# Designing a minibinder against a bacterial GCN5-related N-acetyltransferase

The target was a bacterial GCN5-related N-acetyltransferase, from a family of enzymes that transfer acetyl groups from acetyl-CoA.

Target sequence: MMNPNFPITTPRLQIRPVIESDAEFVLALHLSPGWLAYIGDRGVRDLETAKRYIQDGPLRSYAQHGFGLWVVVLEKTGNPIGLCGLLKRDYLDAPDLGFAFLPEFQKMGYGFEAASAVLGYAERELGLERILATTLPHNIASIQLLEKLGFRFRSNLKLEKEASELKLYEKSEG

The site included target helix residues such as H30, W35, I39, R42, R52 and Y53, strand residues such as A100, T135 and L166, and loops bearing R89, Y91, L136 and L159 to S164. The binder had 64 residues in three helices.

Starting binder sequence: MLSFREAMRRIRRIEKEYGEEAKPALQELKDLLLEYHITFGEFFQTPEEFDEFVREYVERKRRQ

Predicted structure:
């Protein structure tokens, strides 16, 4: 089901809801940061589990909240290159920005371009006045991106006693 | 699907089964799962699949 507000377009990108036929891309993305190589087989490990992720993750989020992680498509090729969107977490009091890109499409300004568009959509179409983001303290690239997008450090955040501390960022619409 | 909180509870239980020797490996795993969670959201494995994955991780590290 296509929302009439989609695709969100930018000079180089189209951002749209995930669909089941994106499963090969979703699988590639889940395997690409190498964490499955670090820890072996995980949840999204084949096309079947990638389709389950699409159903139970983004599609469910769209139905429940009107937002979720969306596919970022490179306009020139029509190929998916990443996910960017909003998530609703039980432990946060506002939606948070999430993004992940295939390695070969990182450091090319696509993250900033996509996230800027998502944030604009969140404000104008969803009426969201506050957006959060969390990141690991050592993820300098994410921190730099968030700061460039206008997020400001708010606090540290510990989700569980035994879990590492996260940095919590906030962007408030003026 | 498993929430991050439930995943951590299950790891804690498995840690007790293996004892202190497993703590370094399980701390590494918790950090990886935290990164996954903030990137993609919840874990969609069944509780049983998740437990099996955690045990496999510990067993692999012990062989090293």

Every structure and outcome here came from prediction, and none from experiment. Each mutant was built from, and compared with, the current lead, initially the starting binder. Substitutions always refer to the binder.

## F44P and R60F

Binder loop residue F44 lay against target G43, T49 and Y53, while R60, in helix 3, sat near the like-charged target R42. The pair was predicted to be advantageous and became the current lead. P44 kept target G43 and Y53, reached V44 and formed a backbone hydrogen bond to R52, while F60 grazed target Y38. A stiffer loop, relief of charge repulsion, or both may have helped.

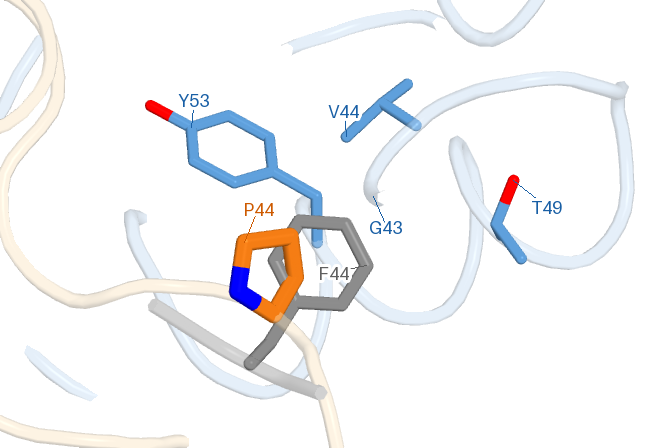
F44P beside target G43, V44, T49 and Y53, with the old side chain gray, the new one orange and target residues blue. These views use one predicted model apiece and draw its polar contacts as dashes; only those that persist from model to model count as bonds in the text.

## L32F and P44F

Binder L32, in helix 2, touched target W35 and I39, and P44 held the loop contacts just described. This mutant was predicted to be severely damaging, with no reliable pose. Phenylalanine may have crowded position 32, or losing proline may have loosened the loop.

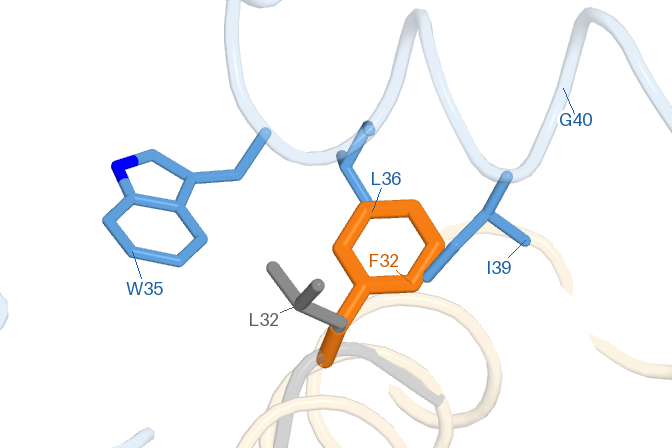
L32F overlaid on the earlier pose, with target W35, L36, I39 and G40.

## Y36I, T39M and E49W

In binder helix 2, Y36 hydrogen-bonded to target H30 and touched I39, while T39 skimmed target L69, F99 and A100. E49, in helix 3, formed a salt bridge with target R52. Together the substitutions were predicted to be damaging. M39 settled against target A100, but I36 and W49 found no lasting partner, so the lost polar interactions probably outweighed the gain.

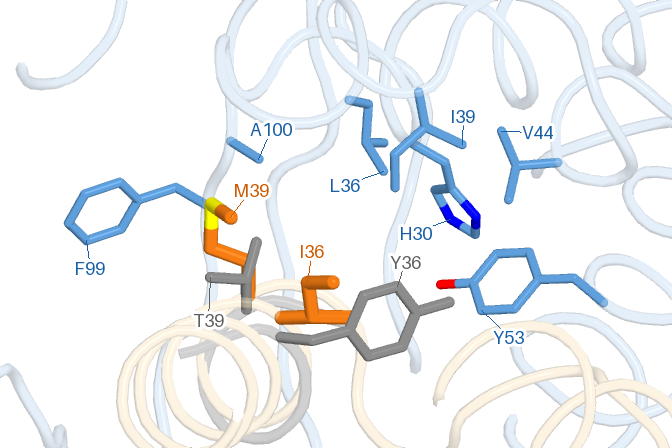
Y36I and T39M with target H30, I39, F99 and A100.

## Q27A and L34K

In binder helix 2, Q27 hydrogen-bonded to the backbone of target E162, and L34 rested on target S164 and L166. The change was predicted to be highly damaging, and the binder could not be placed with confidence. A charge beside a hydrophobic patch was a plausible cause, although a hydrogen bond was also removed.

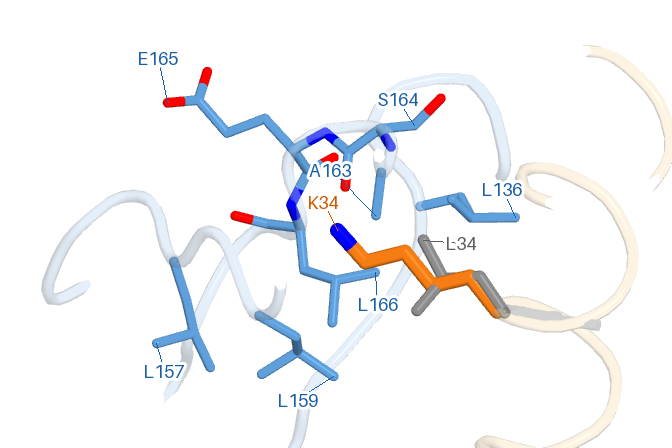
L34K overlaid on the earlier pose, with target L136, L159, S164 and L166.

## E35R, Y57E and F60A

Binder E35, in helix 2, contacted target L36 and L136. In helix 3, Y57 leaned on target Y38 and F60 brushed it. All three together were predicted to be tolerated, leaving the current lead in place. R35 lay against target W35 and L136, E57 hydrogen-bonded to target Y38, and A60 lost contact. Tolerance of the charge reversal suggested that position 35 did not depend on charge.

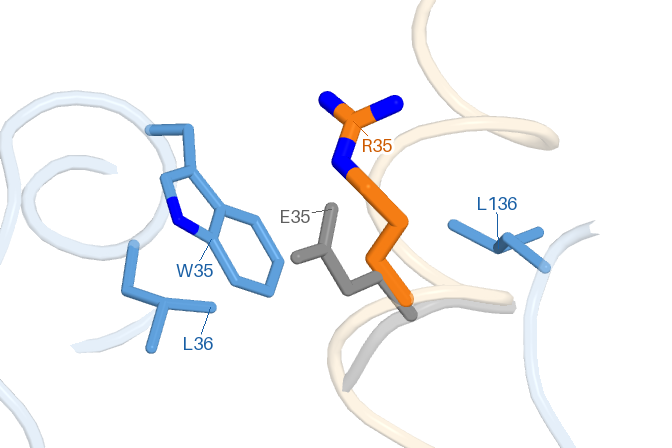
E35R with target W35, L36 and L136.

## K30Y and P44Y

Binder K30, in helix 2, only grazed target E162, while P44 met target G43, V44, R52 and Y53. This combination was predicted to be strongly damaging. Y30 reached target E162 and A163, and Y44 shifted to target Y53, D56 and G57. The backbone bond to target R52 disappeared, as did binder R5's salt bridge with target E160, hinting that the larger rings displaced the binder.

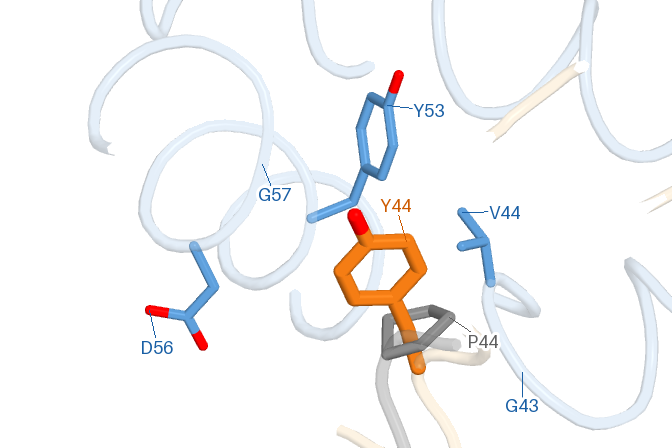
P44Y with target G43, V44, Y53, D56 and G57.

## E35F and F40L

Binder E35 touched target L36 and L136, and F40, in helix 2, nestled among target L29, H30, Y53, L83 and A100. These substitutions were predicted to be tolerated, but were not kept. F35 retained target L136, while L40 retained target H30 and Y53, including a backbone bond to the latter. A smaller hydrophobic residue apparently sufficed in this pairing.

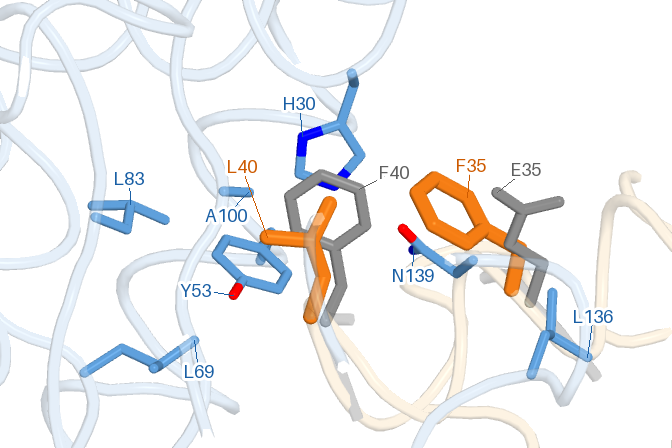
F40L and E35F with target H30, Y53, L83, A100 and L136.

## F4Y and L34F

Binder F4, in helix 1, covered target L159, E160 and A163, and L34 sat against target S164 and L166. The mutant was predicted to be very damaging. Y4 kept only target L159, whereas F34 added target L136 and L159. Binder F40 lost its backbone bond to target Y53, so the added bulk may have disturbed the fit elsewhere.

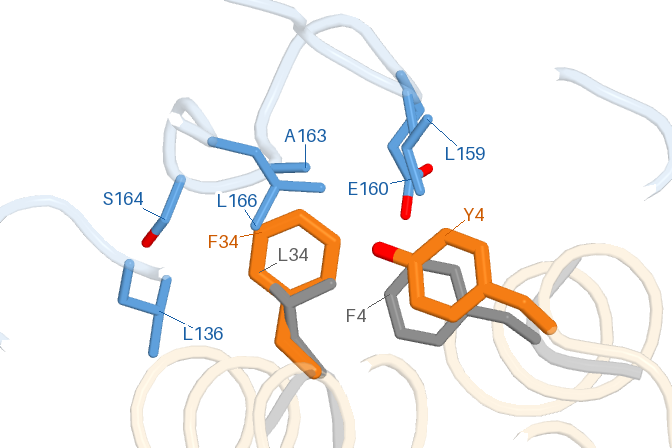
L34F and F4Y with target L136, L159, E160, A163, S164 and L166.

## E35P and H37Y

Binder E35 lay on target L36 and L136, while H37, in helix 2, hydrogen-bonded to target R89 and Y91. The pair was predicted to be damaging. P35 kept target L136. Y37 touched target R89, Y91 and L159 and preserved the backbone bond to R89, but lost histidine's side-chain hydrogen bonds. That loss, or proline distorting the helix, could explain the decline.

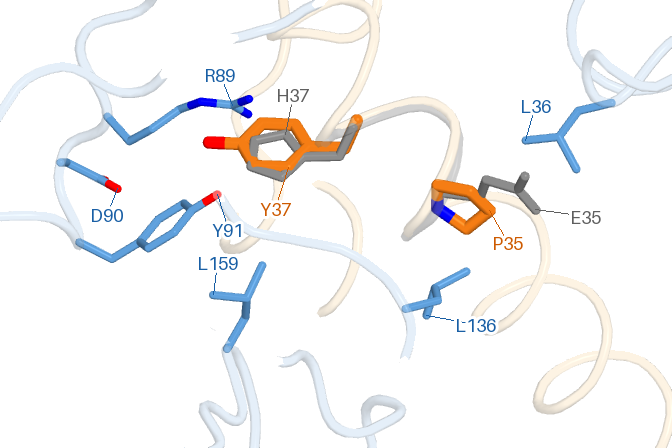
H37Y and E35P with target L36, R89, Y91, L136 and L159.

## K30F and I38V

Binder K30 skimmed target E162. I38, in helix 2, contacted target T135 and L166 and bonded through its backbone to target R89. This mutant was predicted to be neutral and was set aside. F30 reached target E162 and A163, while V38 lost only T135. Since a ring was acceptable at position 30, P44Y became the likelier culprit in the K30Y mutant.

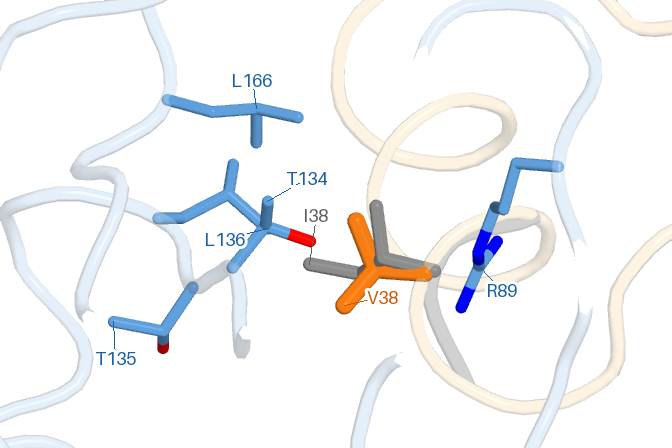
I38V with target R89, T135 and L166.

## R5L, L34Q and E56R

Binder R5, in helix 1, formed a salt bridge with target E160, and E56, in helix 3, formed one with target R42. L34 rested on target S164 and L166. The set was predicted to be severely damaging, yielding no trustworthy binding arrangement. Lost charge pairing, repulsion from target R42 and a polar residue at position 34 could each have contributed.

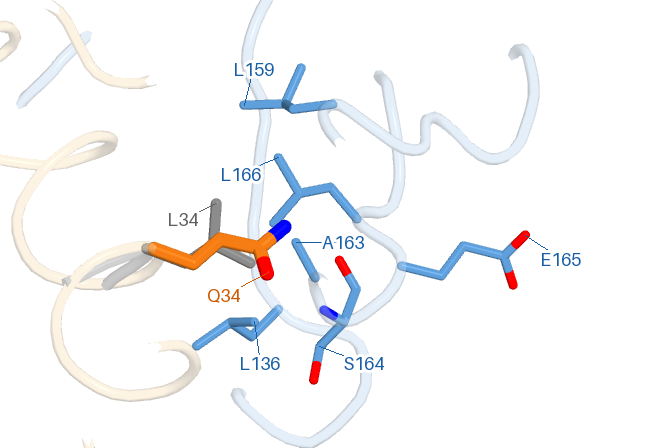
L34Q overlaid on the earlier pose, with target L136, L159, S164 and L166.

## Q27R and D31E

In binder helix 2, Q27 bonded to the backbone of target E162, and D31 hydrogen-bonded to target S164. These substitutions were predicted to be advantageous, and both entered the current lead. R27 only brushed target E162, but E31 lay against target S164 and added a bond to its backbone. Binder K30 also took up a salt bridge with target E160 as R5 lost its own. Glutamate's longer reach probably helped, though it was not tested alone.

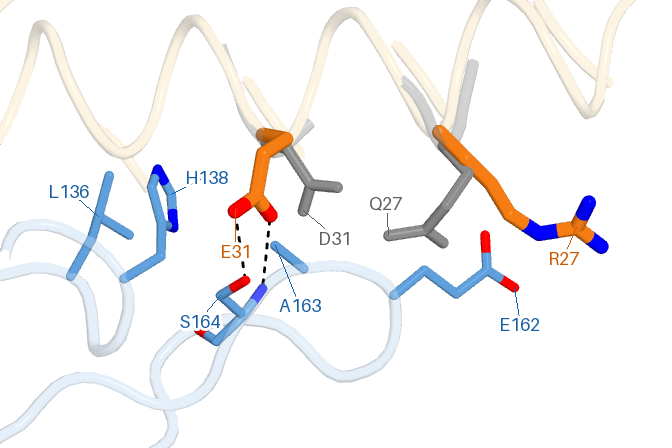
D31E and Q27R with target E162, A163 and S164.

## R12I and E35D

Binder R12, in helix 1, paired with the charge of target E160, and E35 now touched target W35 and L136. The mutant was predicted to be tolerated, and the current lead stood. I12 met target E162, and D35 kept target L136. New packing by binder helix 1 may have offset the salt bridges to target E160 lost by binder R12 and K30.

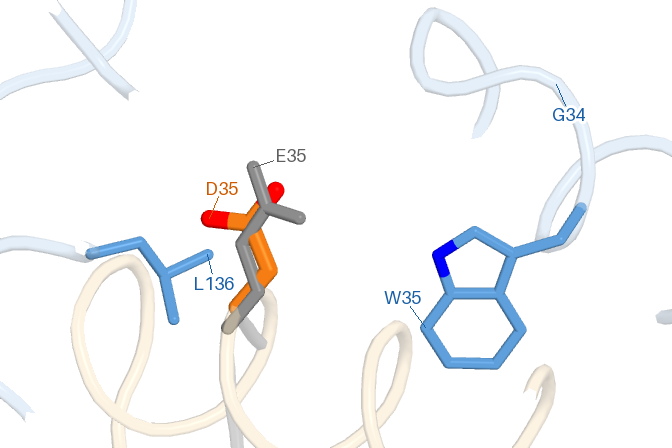
E35D with target G34, W35 and L136.

## M1L and P44E

The binder's N-terminal M1 touched target D56. P44 lay against target V44, T49 and Y53, with its backbone bonded to R52. This change was predicted to be heavily damaging. L1 kept target D56, but E44 made only glancing contact with target V44, R52 and Y53. The loss of proline's compact, rigid fit was the likelier cause.

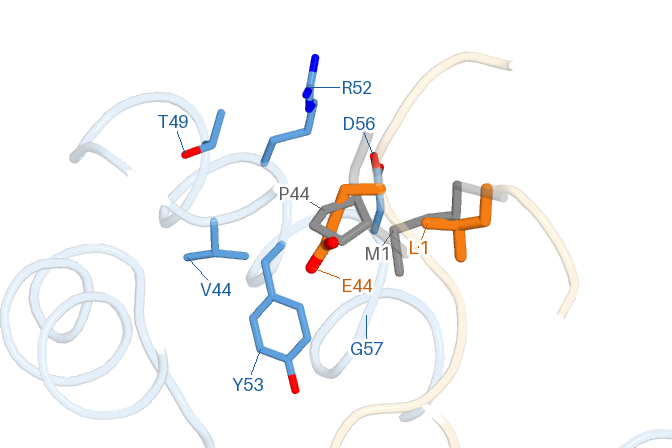
P44E and M1L with target V44, T49, R52, Y53 and D56.

## E31D and P44F

Binder E31 bonded to the side chain and backbone of target S164, and P44 sat beside target T49, R52 and Y53. Restoring both starting residues was predicted to be highly damaging, and no dependable pose emerged. The starting binder had docked with these residues, so their effect seemingly depended on the surrounding sequence.

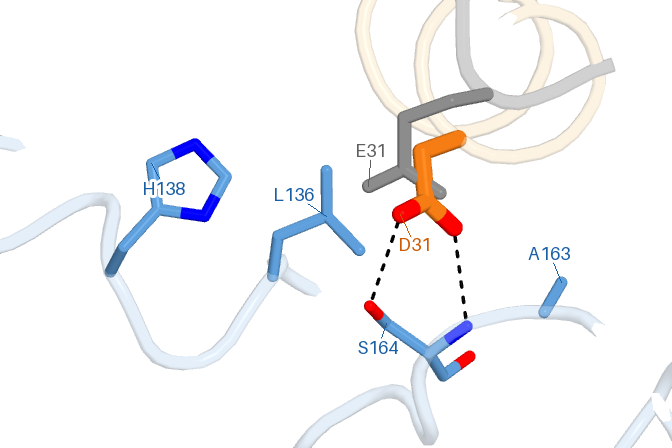
E31D with target L136, H138, A163 and S164.

## K30R, L32I and Q45Y

Binder K30 formed salt bridges with target E160 and E162, L32 touched target I39, and loop residue Q45 grazed target G43 and R52. The trio was predicted to be advantageous and became the current lead. R30 kept the bridge to target E160 and lay along E162, I32 moved onto target W35, and Y45 skimmed target I39 and R52. Binder E31 also gained target A163. A subtly better seating of helix 2 was possible, but the contacts singled out no substitution.

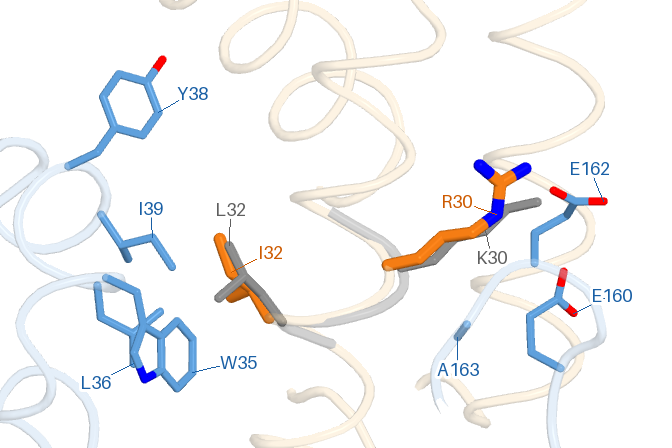
K30R and L32I with target W35, I39, E160, E162 and A163.

## E49Y and E56L

In binder helix 3, E49 and E56 formed salt bridges with target R52 and R42, respectively. Replacing both was predicted to be strongly damaging. Y49 and L56 merely brushed target R42, and binder R30 lost its bridge to target E160. Uncharged side chains apparently could not replace the pairing with these arginines.

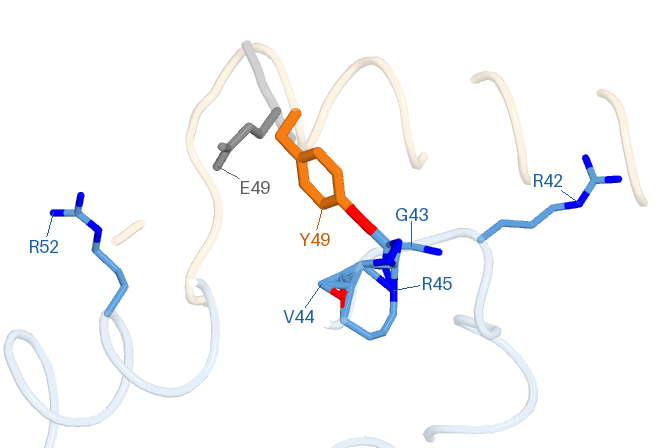
E49Y with target R42, G43, V44, R45 and R52.

## E42K and E56I

Binder loop residue E42 made faint contact with target Y53, while E56 paired with target R42. This mutant was predicted to be very damaging. The binder adopted a different pose, with I56 against target E24, L27 and L47 and K42 lacking a steady partner. Removing negative charge near the target's arginines may have destabilized the original placement.

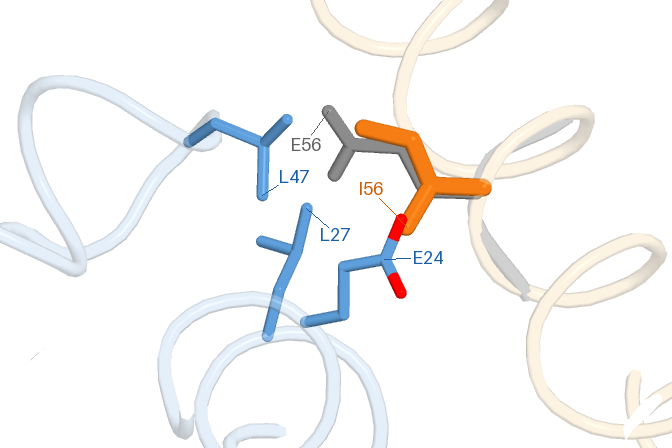
E56I with target E24, L27 and L47, with the old binder overlaid on the new pose.

## The final design

The best design overall carried Q27R, K30R, D31E, L32I, F44P, Q45Y and R60F. It was predicted to be far better than the starting binder, with a confidently modelled interface.

Final binder sequence: MLSFREAMRRIRRIEKEYGEEAKPALRELREILLEYHITFGEFPYTPEEFDEFVREYVEFKRRQ

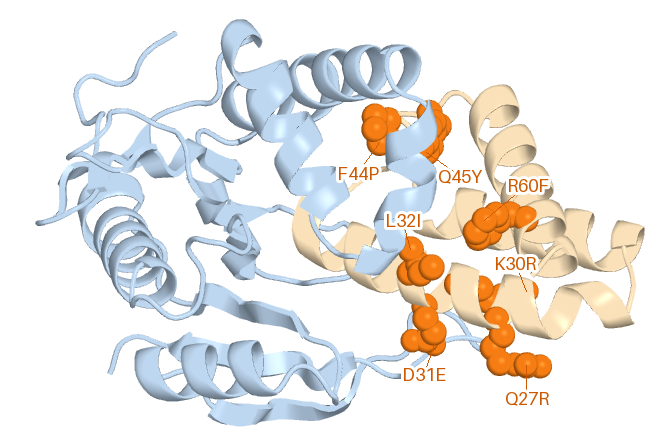
The final complex, with the target pale blue, the binder pale orange and side chains that differ from the start as orange spheres.

## What this target wants from a binder

The predictions favored an interface centered on binder helix 2 and the following loop, though no substitution was tested alone. Hydrophobic binder residues fitted best as leucine at 34 and isoleucine or valine at 38, near target L166; isoleucine at 32, against target W35; and phenylalanine or leucine at 40, beside target H30 and Y53. Proline was favored at binder position 44, next to target R52 and Y53.

The favored polar pairings were binder E31 with target S164, binder Y36 with target H30, and binder H37 with target R89 and Y91. Charge complementarity placed binder R30 near target E160, and binder E49 and E56 opposite target R52 and R42. In helix 1, binder F4 covered target L159 and E160.

Binder position 35 accepted acidic, basic and aromatic side chains. The predictions argued against proline there, against charged, polar or aromatic replacements for L34, and against giving up P44, E49 or E56.